Engineer: The target is bacterial large ribosomal subunit protein uL22: MEAKAIEKYIRISPRKVKYVIDIVKKKPVEEAIGILSLTPNRAAVYVKKAIQSASANATENFKEYKVAEDDLVIKEIYVNEGPTLKRFKPRARGRADRVLKRTSHITVLVSDENKKNLVKKGKKSNVKNKQSKKEAKV

The starting nanobody, numbered sequentially, is: QVQLQESGGGLVQAGGSLRLSCAASGSSFLKVMFGWYRQAPGKQRELVAVISKRSSVYADSVKGRFTISRDNAKNTVYLQMDSLRPEDTAVYYCNAQHFTNIGANYWGQGTQVTVSS

A model of the two together, with the target as the first chain:
């Protein structure tokens, strides 16, 4: 099962959004939300919202299949350029400067393909540094 | 609905350890992500650690000293705090939020941790 969300007209440049997206692409939704919650920038807030919206769509649209929220993985996430907004910045002596503000559209696709996440990692000797069942990538 | 109750706070010497517990009750324990927040006097509440079903993430200020864990059989989340410093003094709050319901947050009442120098 797959579900999608699009957050449009975000007043952050696509380049700034892409940096955040690259941190979380292909990760489980729950891990991505945790990482974004600890990432101190405006783009992370919007990327988190988009992921949460896609996850909500998955659980709502497929209620009869009992899709578990914590089994969702980010299948695709990308940013497209939205409209460029023209603004005028007030200046002394009555003149105004034109300022261009770029916008973004964030697209998130989530999936419940749980078999991709069945490889167990991170268990181990958790008297060490990671306690929950996290594990390194192979 | 999730109800949260923290325990395990107290007074401890610098360099010591404490283990906080957050007992969760209600119908959705496995559908939420848990976090520990803290608020020191005169500061804003800050996120310290987050745990989901399969992963945990930590603030840089506590990495290597604090460990978040969960026991699904007891519906309890823990924060093991080692190598405590006076700047860790704060009220510690347990938080639960749904992955998919952006407005659904649940908070405990908090437990005081005081680290003396």
């Amino acid at each position: 099962m797959e579900a999608k969300a699009i957050e449009k007209y975000i007043r952050i440049s696509p380049r700034k959004v892409k940096y955040v997206i690259d941190i979380v692409k292909k990760k489980p939704v729950e891990e991505a939300i945790g990482i974004l919650s600890l990432t101190p920038n405006r783009a992370a807030v919007y990327v988190k919202k988009a992921i949460q919206s896609a996850s909500a769509n998955a659980t709502e649209n497929f209620k009869e299949y009992k899709v578990a929220e914590d089994d969702l993985v980010i299948k695709e996430i990308y940013v497209n350029e939205g409209p460029t907004l023209k603004r005028f910045k007030p200046r002394a002596r009555g003149r105004a400067d034109r300022v261009l503000k770029r916008t973004s559209h964030i697209t998130v696709l989530v999936s419940d393909e749980n078999k991709k996440n069945l490889v167990k990692k991170g268990k181990k000797s958790n008297v060490k540094n990671k306690q929950s069942k996290k594990e390194a990538k192979v | 609905q999730v109800q949260l109750q923290e325990s395990g706070g107290g007074l401890v010497q610098a360099g010591g350890s404490l283990r906080l517990s957050c007992a969760a009750s209600g119908s959705s324990f496995l559908k939420v992500m848990f976090g520990w927040y803290r608020q020191a006097p005169g500061k804003q509440r800050e996120l310290v650690a987050v745990i989901s079903k399969r992963s945990s993430v930590y603030a840089d200020s506590v990495k290597g000293r604090f460990t978040i864990s969960r026991d699904n059989a007891k519906n309890t989340v823990y924060l093991q705090m080692d190598s405590l410093r006076p700047e860790d003094t704060a009220v510690y709050y347990c938080n639960a939020q749904h992955f998919t319901n952006i407005g659904a947050n649940y908070w405990g009442q908090g437990t005081q941790v005081t680290v003396s120098s």

Analyst: Every structure and effect on binding here is a computational prediction, not a measurement.

Engineer: Would L30N, S55E and Y58N in the nanobody tighten or loosen its grip?

Analyst: Loosen it, by prediction. Neither the start nor this variant settles into a reliable pose, so contacts can't explain why. We keep the start.

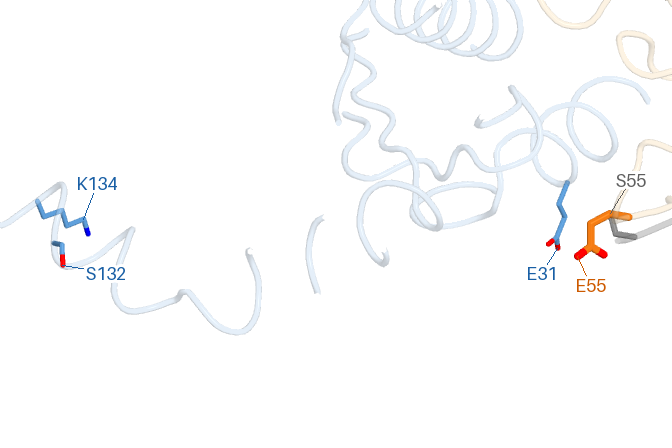
S55E near target E31, S132 and K134, with the old side chain gray, the new one orange and target residues blue. In every panel, a dashed line is a polar contact in that particular model; some don't hold up in repeat predictions, and the text doesn't count them.

Engineer: Do S52G and Q97E leave binding intact?

Analyst: Yes, and predicted binding improves greatly. A defined pose appears, with CDR3's E97 forming a salt bridge to target K48 and a hydrogen bond to target Q52. In CDR2, G52 just grazes target E30. The new charge may anchor one loop while glycine makes room for the other. This becomes the best design so far.

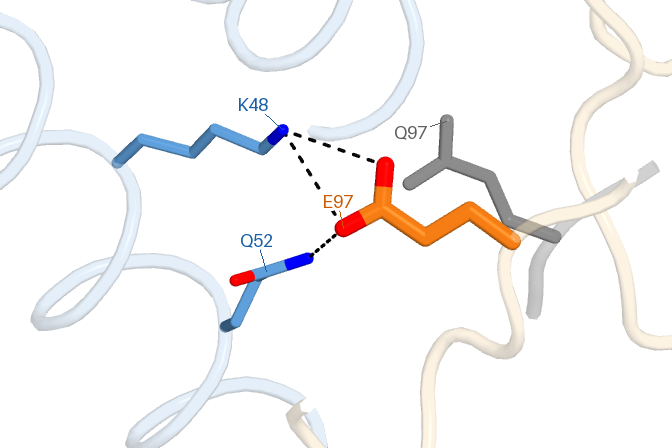
Q97E with target K48 and Q52.

Engineer: What happens if we go with V57L, F99L and N101Y?

Analyst: Predicted binding improves, and all three carry forward. L57 keeps valine's packing on target G34 and I35 but loses L38. L99 still rests on target E30 and E69, trading I33 for D70. Position 101 has no stable contact either way. Elsewhere, the binder's H98 backbone gains a hydrogen bond to target Q52, and its I102 packs against target K49. CDR3 may sit better, though no single replacement can take the credit.

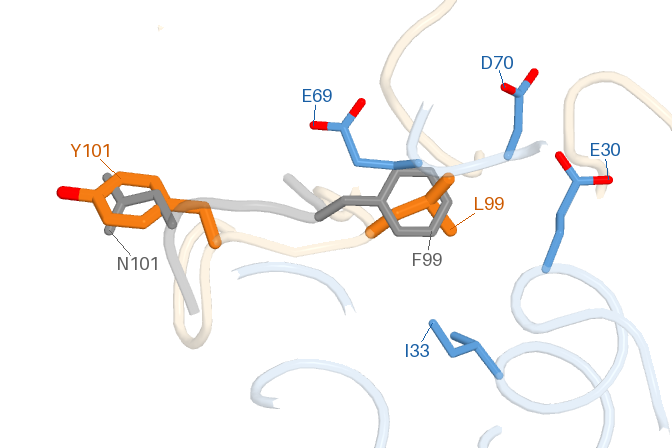
F99L and N101Y with target E30, I33, E69 and D70.

Engineer: If we introduce S55G, L57I and Y58W, should we expect improvement?

Analyst: No, expect a steep decline. W58 spreads across target E30, E31, G34, I35 and L38, where tyrosine only brushed L38, but the pose shifts. Binder positions 54 and 55 lose their hydrogen bonds to target E30, and 57 loses its packing. The larger ring apparently can't make up for those losses.

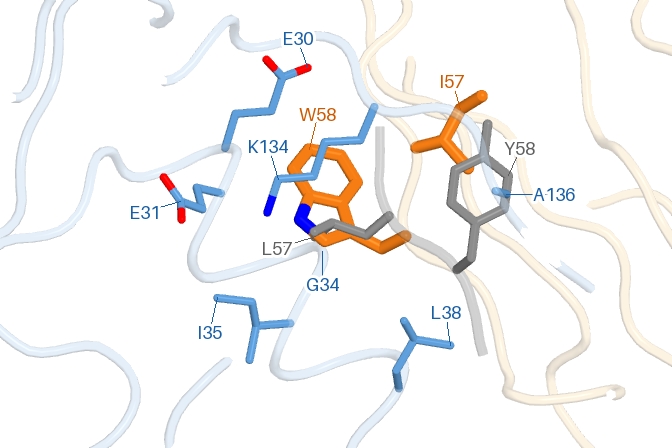
Y58W and L57I with target E30, E31, G34, I35 and L38.

Engineer: True or false: L30Y, G52N and E97N would boost affinity.

Analyst: False; predicted affinity drops sharply, and no reliable pose remains. Binder L30 had no stable contact to lose. More likely, the shorter, neutral N97 can't replace the salt bridge to target K48, or N52 crowds the space beside target E30.

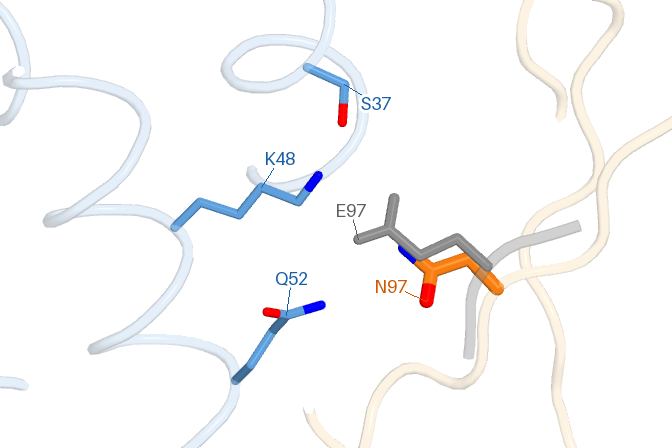
E97N with target S37, K48 and Q52.

Engineer: Would M33W, G52Y and K53W tighten or loosen the grip?

Analyst: Loosen it greatly in the prediction, leaving no dependable pose. Previously, CDR1's M33 packed on target E30 and I33, and binder K53 formed a salt bridge with target D70. Three large rings probably overfill this area, besides removing that charge pair.

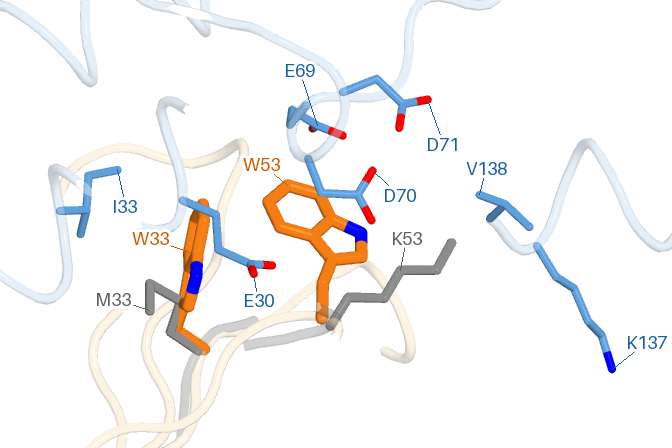
K53W and M33W laid onto the earlier pose, near target E30, I33 and D70.

Engineer: Do L30G, S56A and E97Q leave binding intact?

Analyst: No, predicted binding is badly impaired. Binder positions 30 and 56 make no stable contact before or after. Q97 loses the salt bridge and hydrogen bond, merely skimming target S37, K48 and Q52. Glutamine is nearly glutamate's shape, so the missing charge is the likeliest cause.

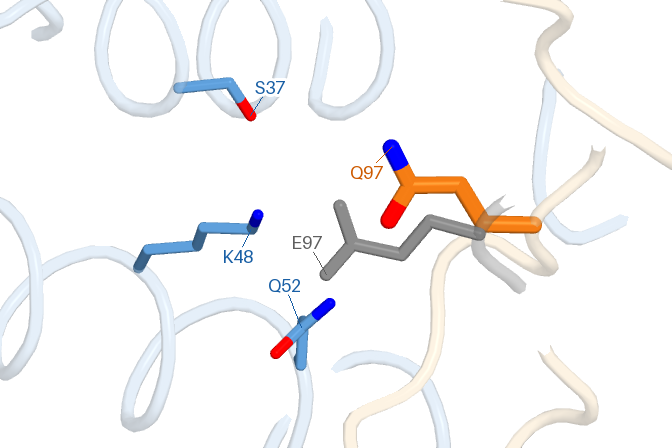
E97Q with target S37, K48 and Q52.

Engineer: What happens with L30Y, S55D and I102Y?

Analyst: Predicted binding gets weaker. Binder S55 hydrogen-bonded to target E30; aspartate loses those bonds and puts a negative charge near target E31, which should repel it. I102 packed on target K49, Q52 and S53, whereas tyrosine only grazes Q52. Y30's faint touch on target D70 seems little compensation.

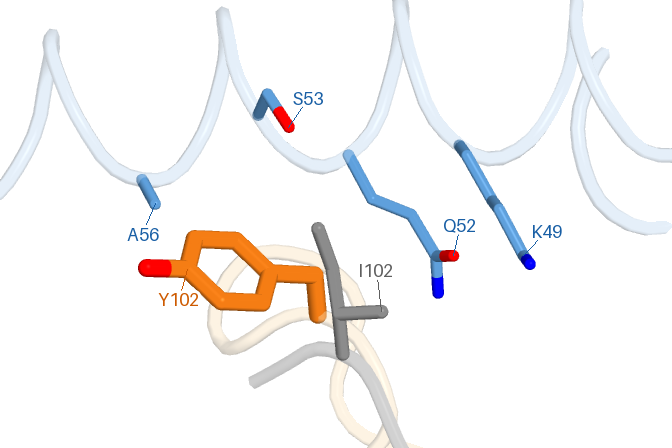
I102Y with target K49, Q52, S53 and A56.

Engineer: Should we expect improvement from R54H and I102V?

Analyst: No, expect no meaningful change. H54 gives up arginine's salt bridges to target D70 and D71, but hydrogen-bonds to D71 and keeps the backbone bond to target E30. V102 still packs on target K49 and Q52, losing S53. Both seem to preserve enough, but the best design so far stands.

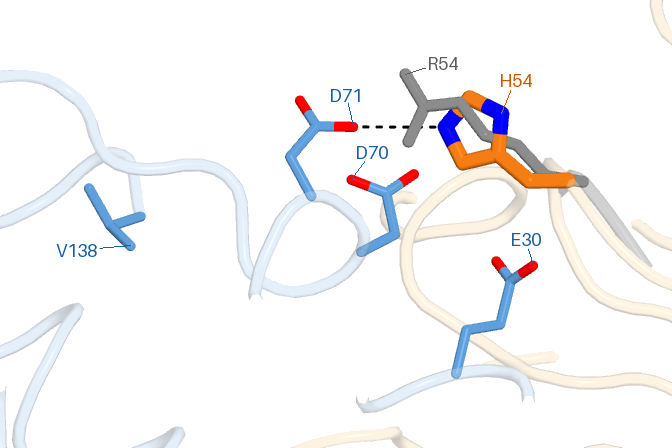
R54H with target E30, D70 and D71.

Engineer: True or false: G52K, R54L and Y58R would boost affinity.

Analyst: False; computed affinity falls steeply and the pose becomes uncertain. Leucine can't reproduce R54's polar contacts with target D70 and D71. Lysine might seem suited to target E30, but may not fit where glycine sat. Binder Y58 had only a slight touch on target L38 to lose.

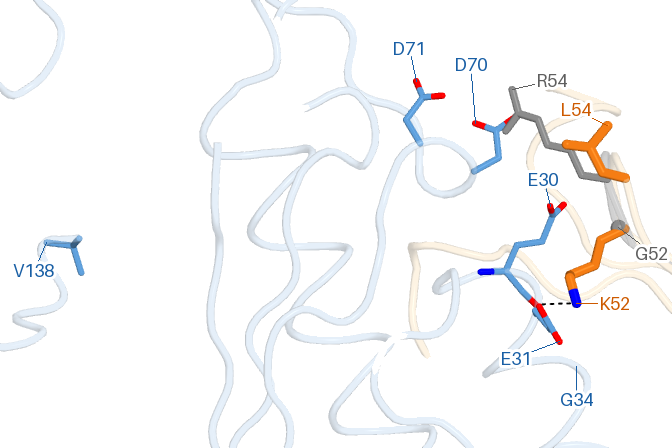
R54L and G52K with target E30, E31, D70 and D71.

Engineer: Would G52Y, A59P and L99E tighten or loosen the grip?

Analyst: The prediction is much looser, with no trustworthy pose. Binder L99 lay against target E30, E69 and D70, so glutamate would face three like charges. Y52 may crowd the interface, and proline could distort CDR2 where A59 brushed target L38.

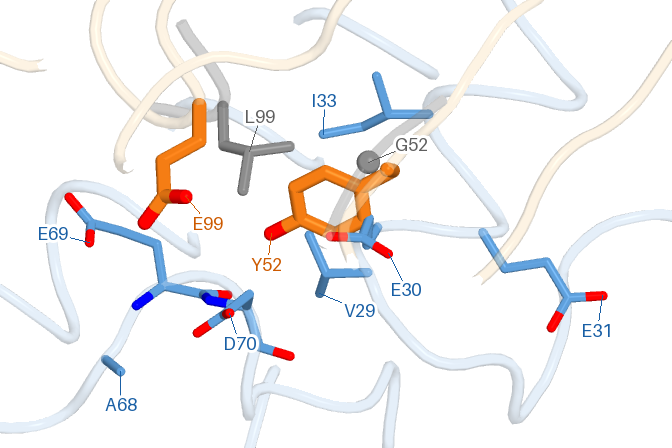
L99E and G52Y laid onto the earlier pose, near target E30, E69 and D70.

Engineer: Do K53N, S55A and L57A leave binding intact?

Analyst: No, they impair predicted binding. N53 swaps the salt bridge to target D70 for a hydrogen bond. Binder A55 packs on target E31 and keeps its backbone bond to E30, but has no hydroxyl for the side-chain bond. A57 loses leucine's packing, only grazing target G34 and L38. Any of these could contribute.

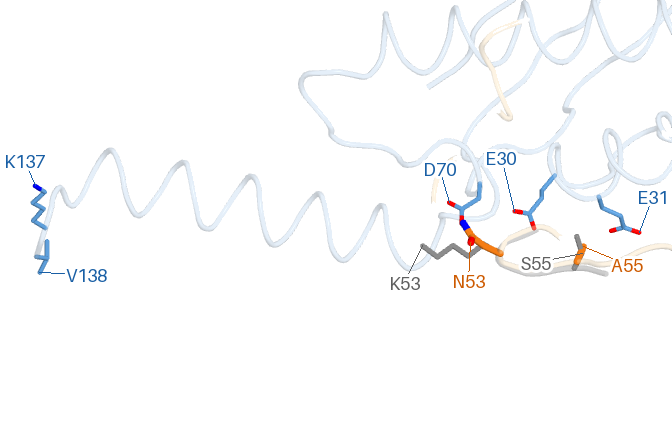
K53N and S55A with target E30, E31 and D70.

Engineer: What happens if we go with R54N and L57W?

Analyst: Modelled binding weakens. N54 loses the salt bridges to target D70 and D71 and the backbone bond to E30. W57 covers target E30, E31 and G34 instead of G34 and I35, while binder S55 loses its bonds to E30. The bulky ring may be nudging CDR2 away.

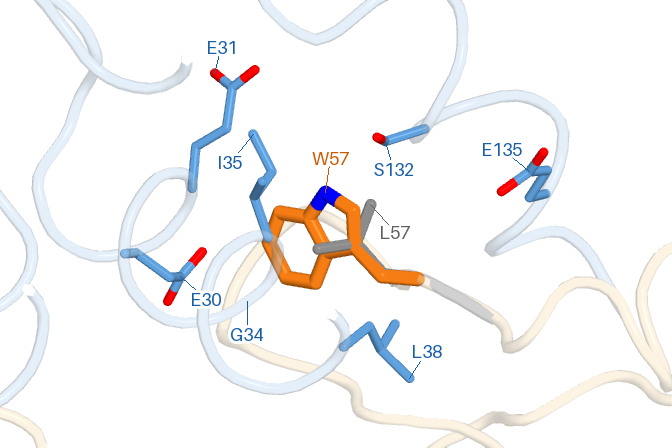
L57W with target E30, E31, G34 and I35, the old binder laid onto the new pose.

Engineer: If we introduce M33W, K53M and L57Y, should the binder improve?

Analyst: No, expect a large decline, with no convincing pose. Methionine at 53 can't form lysine's salt bridge to target D70. The rings may also be too big for the spots where binder M33 met target E30 and I33, and binder L57 met target G34 and I35.

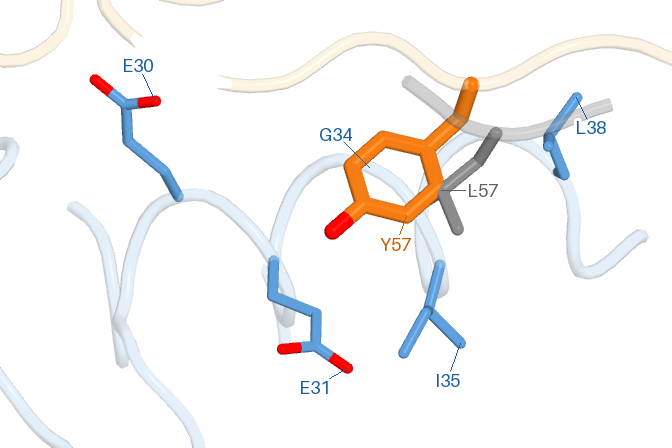
L57Y with target E30, E31, G34, I35 and L38.

Engineer: True or false: K53N, S55T and T100V would boost affinity.

Analyst: True, predicted affinity goes up, and we keep all three. N53 again hydrogen-bonds to target D70, so lysine's charge looks dispensable. T55 retains serine's bonds to target E30 and adds packing on E30 and E31, plausibly through its extra methyl. V100 loses threonine's hydrogen bond to target E69 but still packs on target S55, A56 and E69. Binder Y101 now reaches target A56, and binder L99 takes over H98's backbone bond to target Q52. Snugger packing may explain the gain.

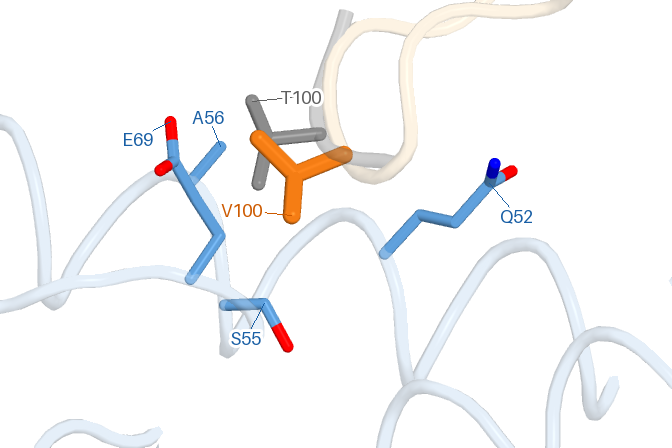
T100V with target Q52, S55, A56 and E69.

Engineer: Would M33Y, R54N and L57V tighten or loosen the grip?

Analyst: Loosen it considerably, by prediction. Y33 keeps methionine's packing and adds a hydrogen bond to target E30's backbone, while V57 adds target L38 to G34 and I35. But N54 loses the salt bridges to target D70 and D71, and binder Y101 leaves target A56. Those losses may matter, though the contacts don't fully explain so large a drop.

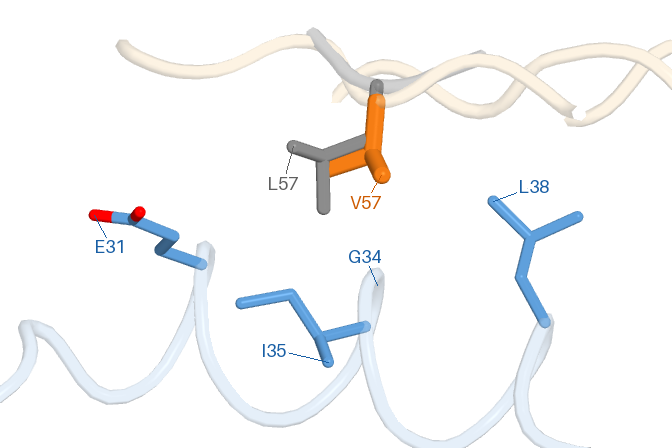
L57V with target E31, G34, I35 and L38, the old binder laid onto the new pose.

Engineer: Which design comes out best overall?

Analyst: The one carrying S52G, K53N, S55T, V57L, Q97E, F99L, T100V and N101Y. It has a confidently modelled interface and far better predicted binding than the start: QVQLQESGGGLVQAGGSLRLSCAASGSSFLKVMFGWYRQAPGKQRELVAVIGNRTSLYADSVKGRFTISRDNAKNTVYLQMDSLRPEDTAVYYCNAEHLVYIGANYWGQGTQVTVSS

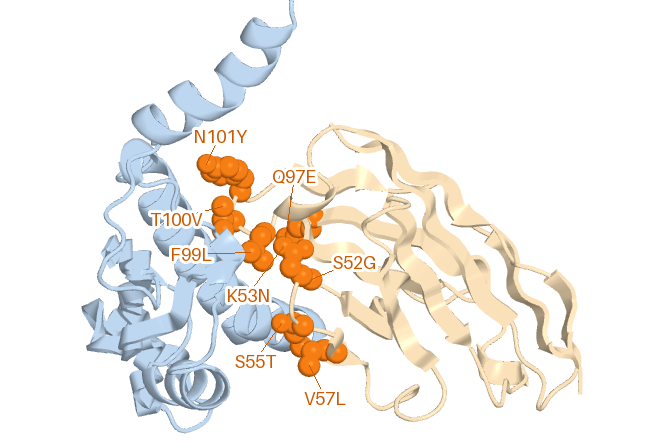
The whole final complex, target pale blue and binder pale orange, with side chains that differ from the start as orange spheres.

Engineer: What does this target want from a binder?

Analyst: The predictions favor glutamate at binder position 97, facing target K48. In CDR2, they favor glycine at 52 and backbone hydrogen bonds from 53 through 55 to target E30. Positions 53 and 54 want side chains that can bond to the target's acidic D70 and D71, such as asparagine at 53 and arginine or histidine at 54. Position 55 suits a small hydroxyl side chain, especially threonine.

Moderately sized nonpolar residues supply the packing: binder M33 on target E30 and I33, framework L47 on target S37 and L38, and binder L57 on target G34 and I35. In CDR3, L99 and V100 lie against target E69, with isoleucine or valine at 102 against target K49 and Q52.

The predictions argue against acids at binder 55 or 99, a neutral 97, enlarging 52, and aromatic rings at 33, 53 or 57. Since these replacements came in groups, each preference remains an inference.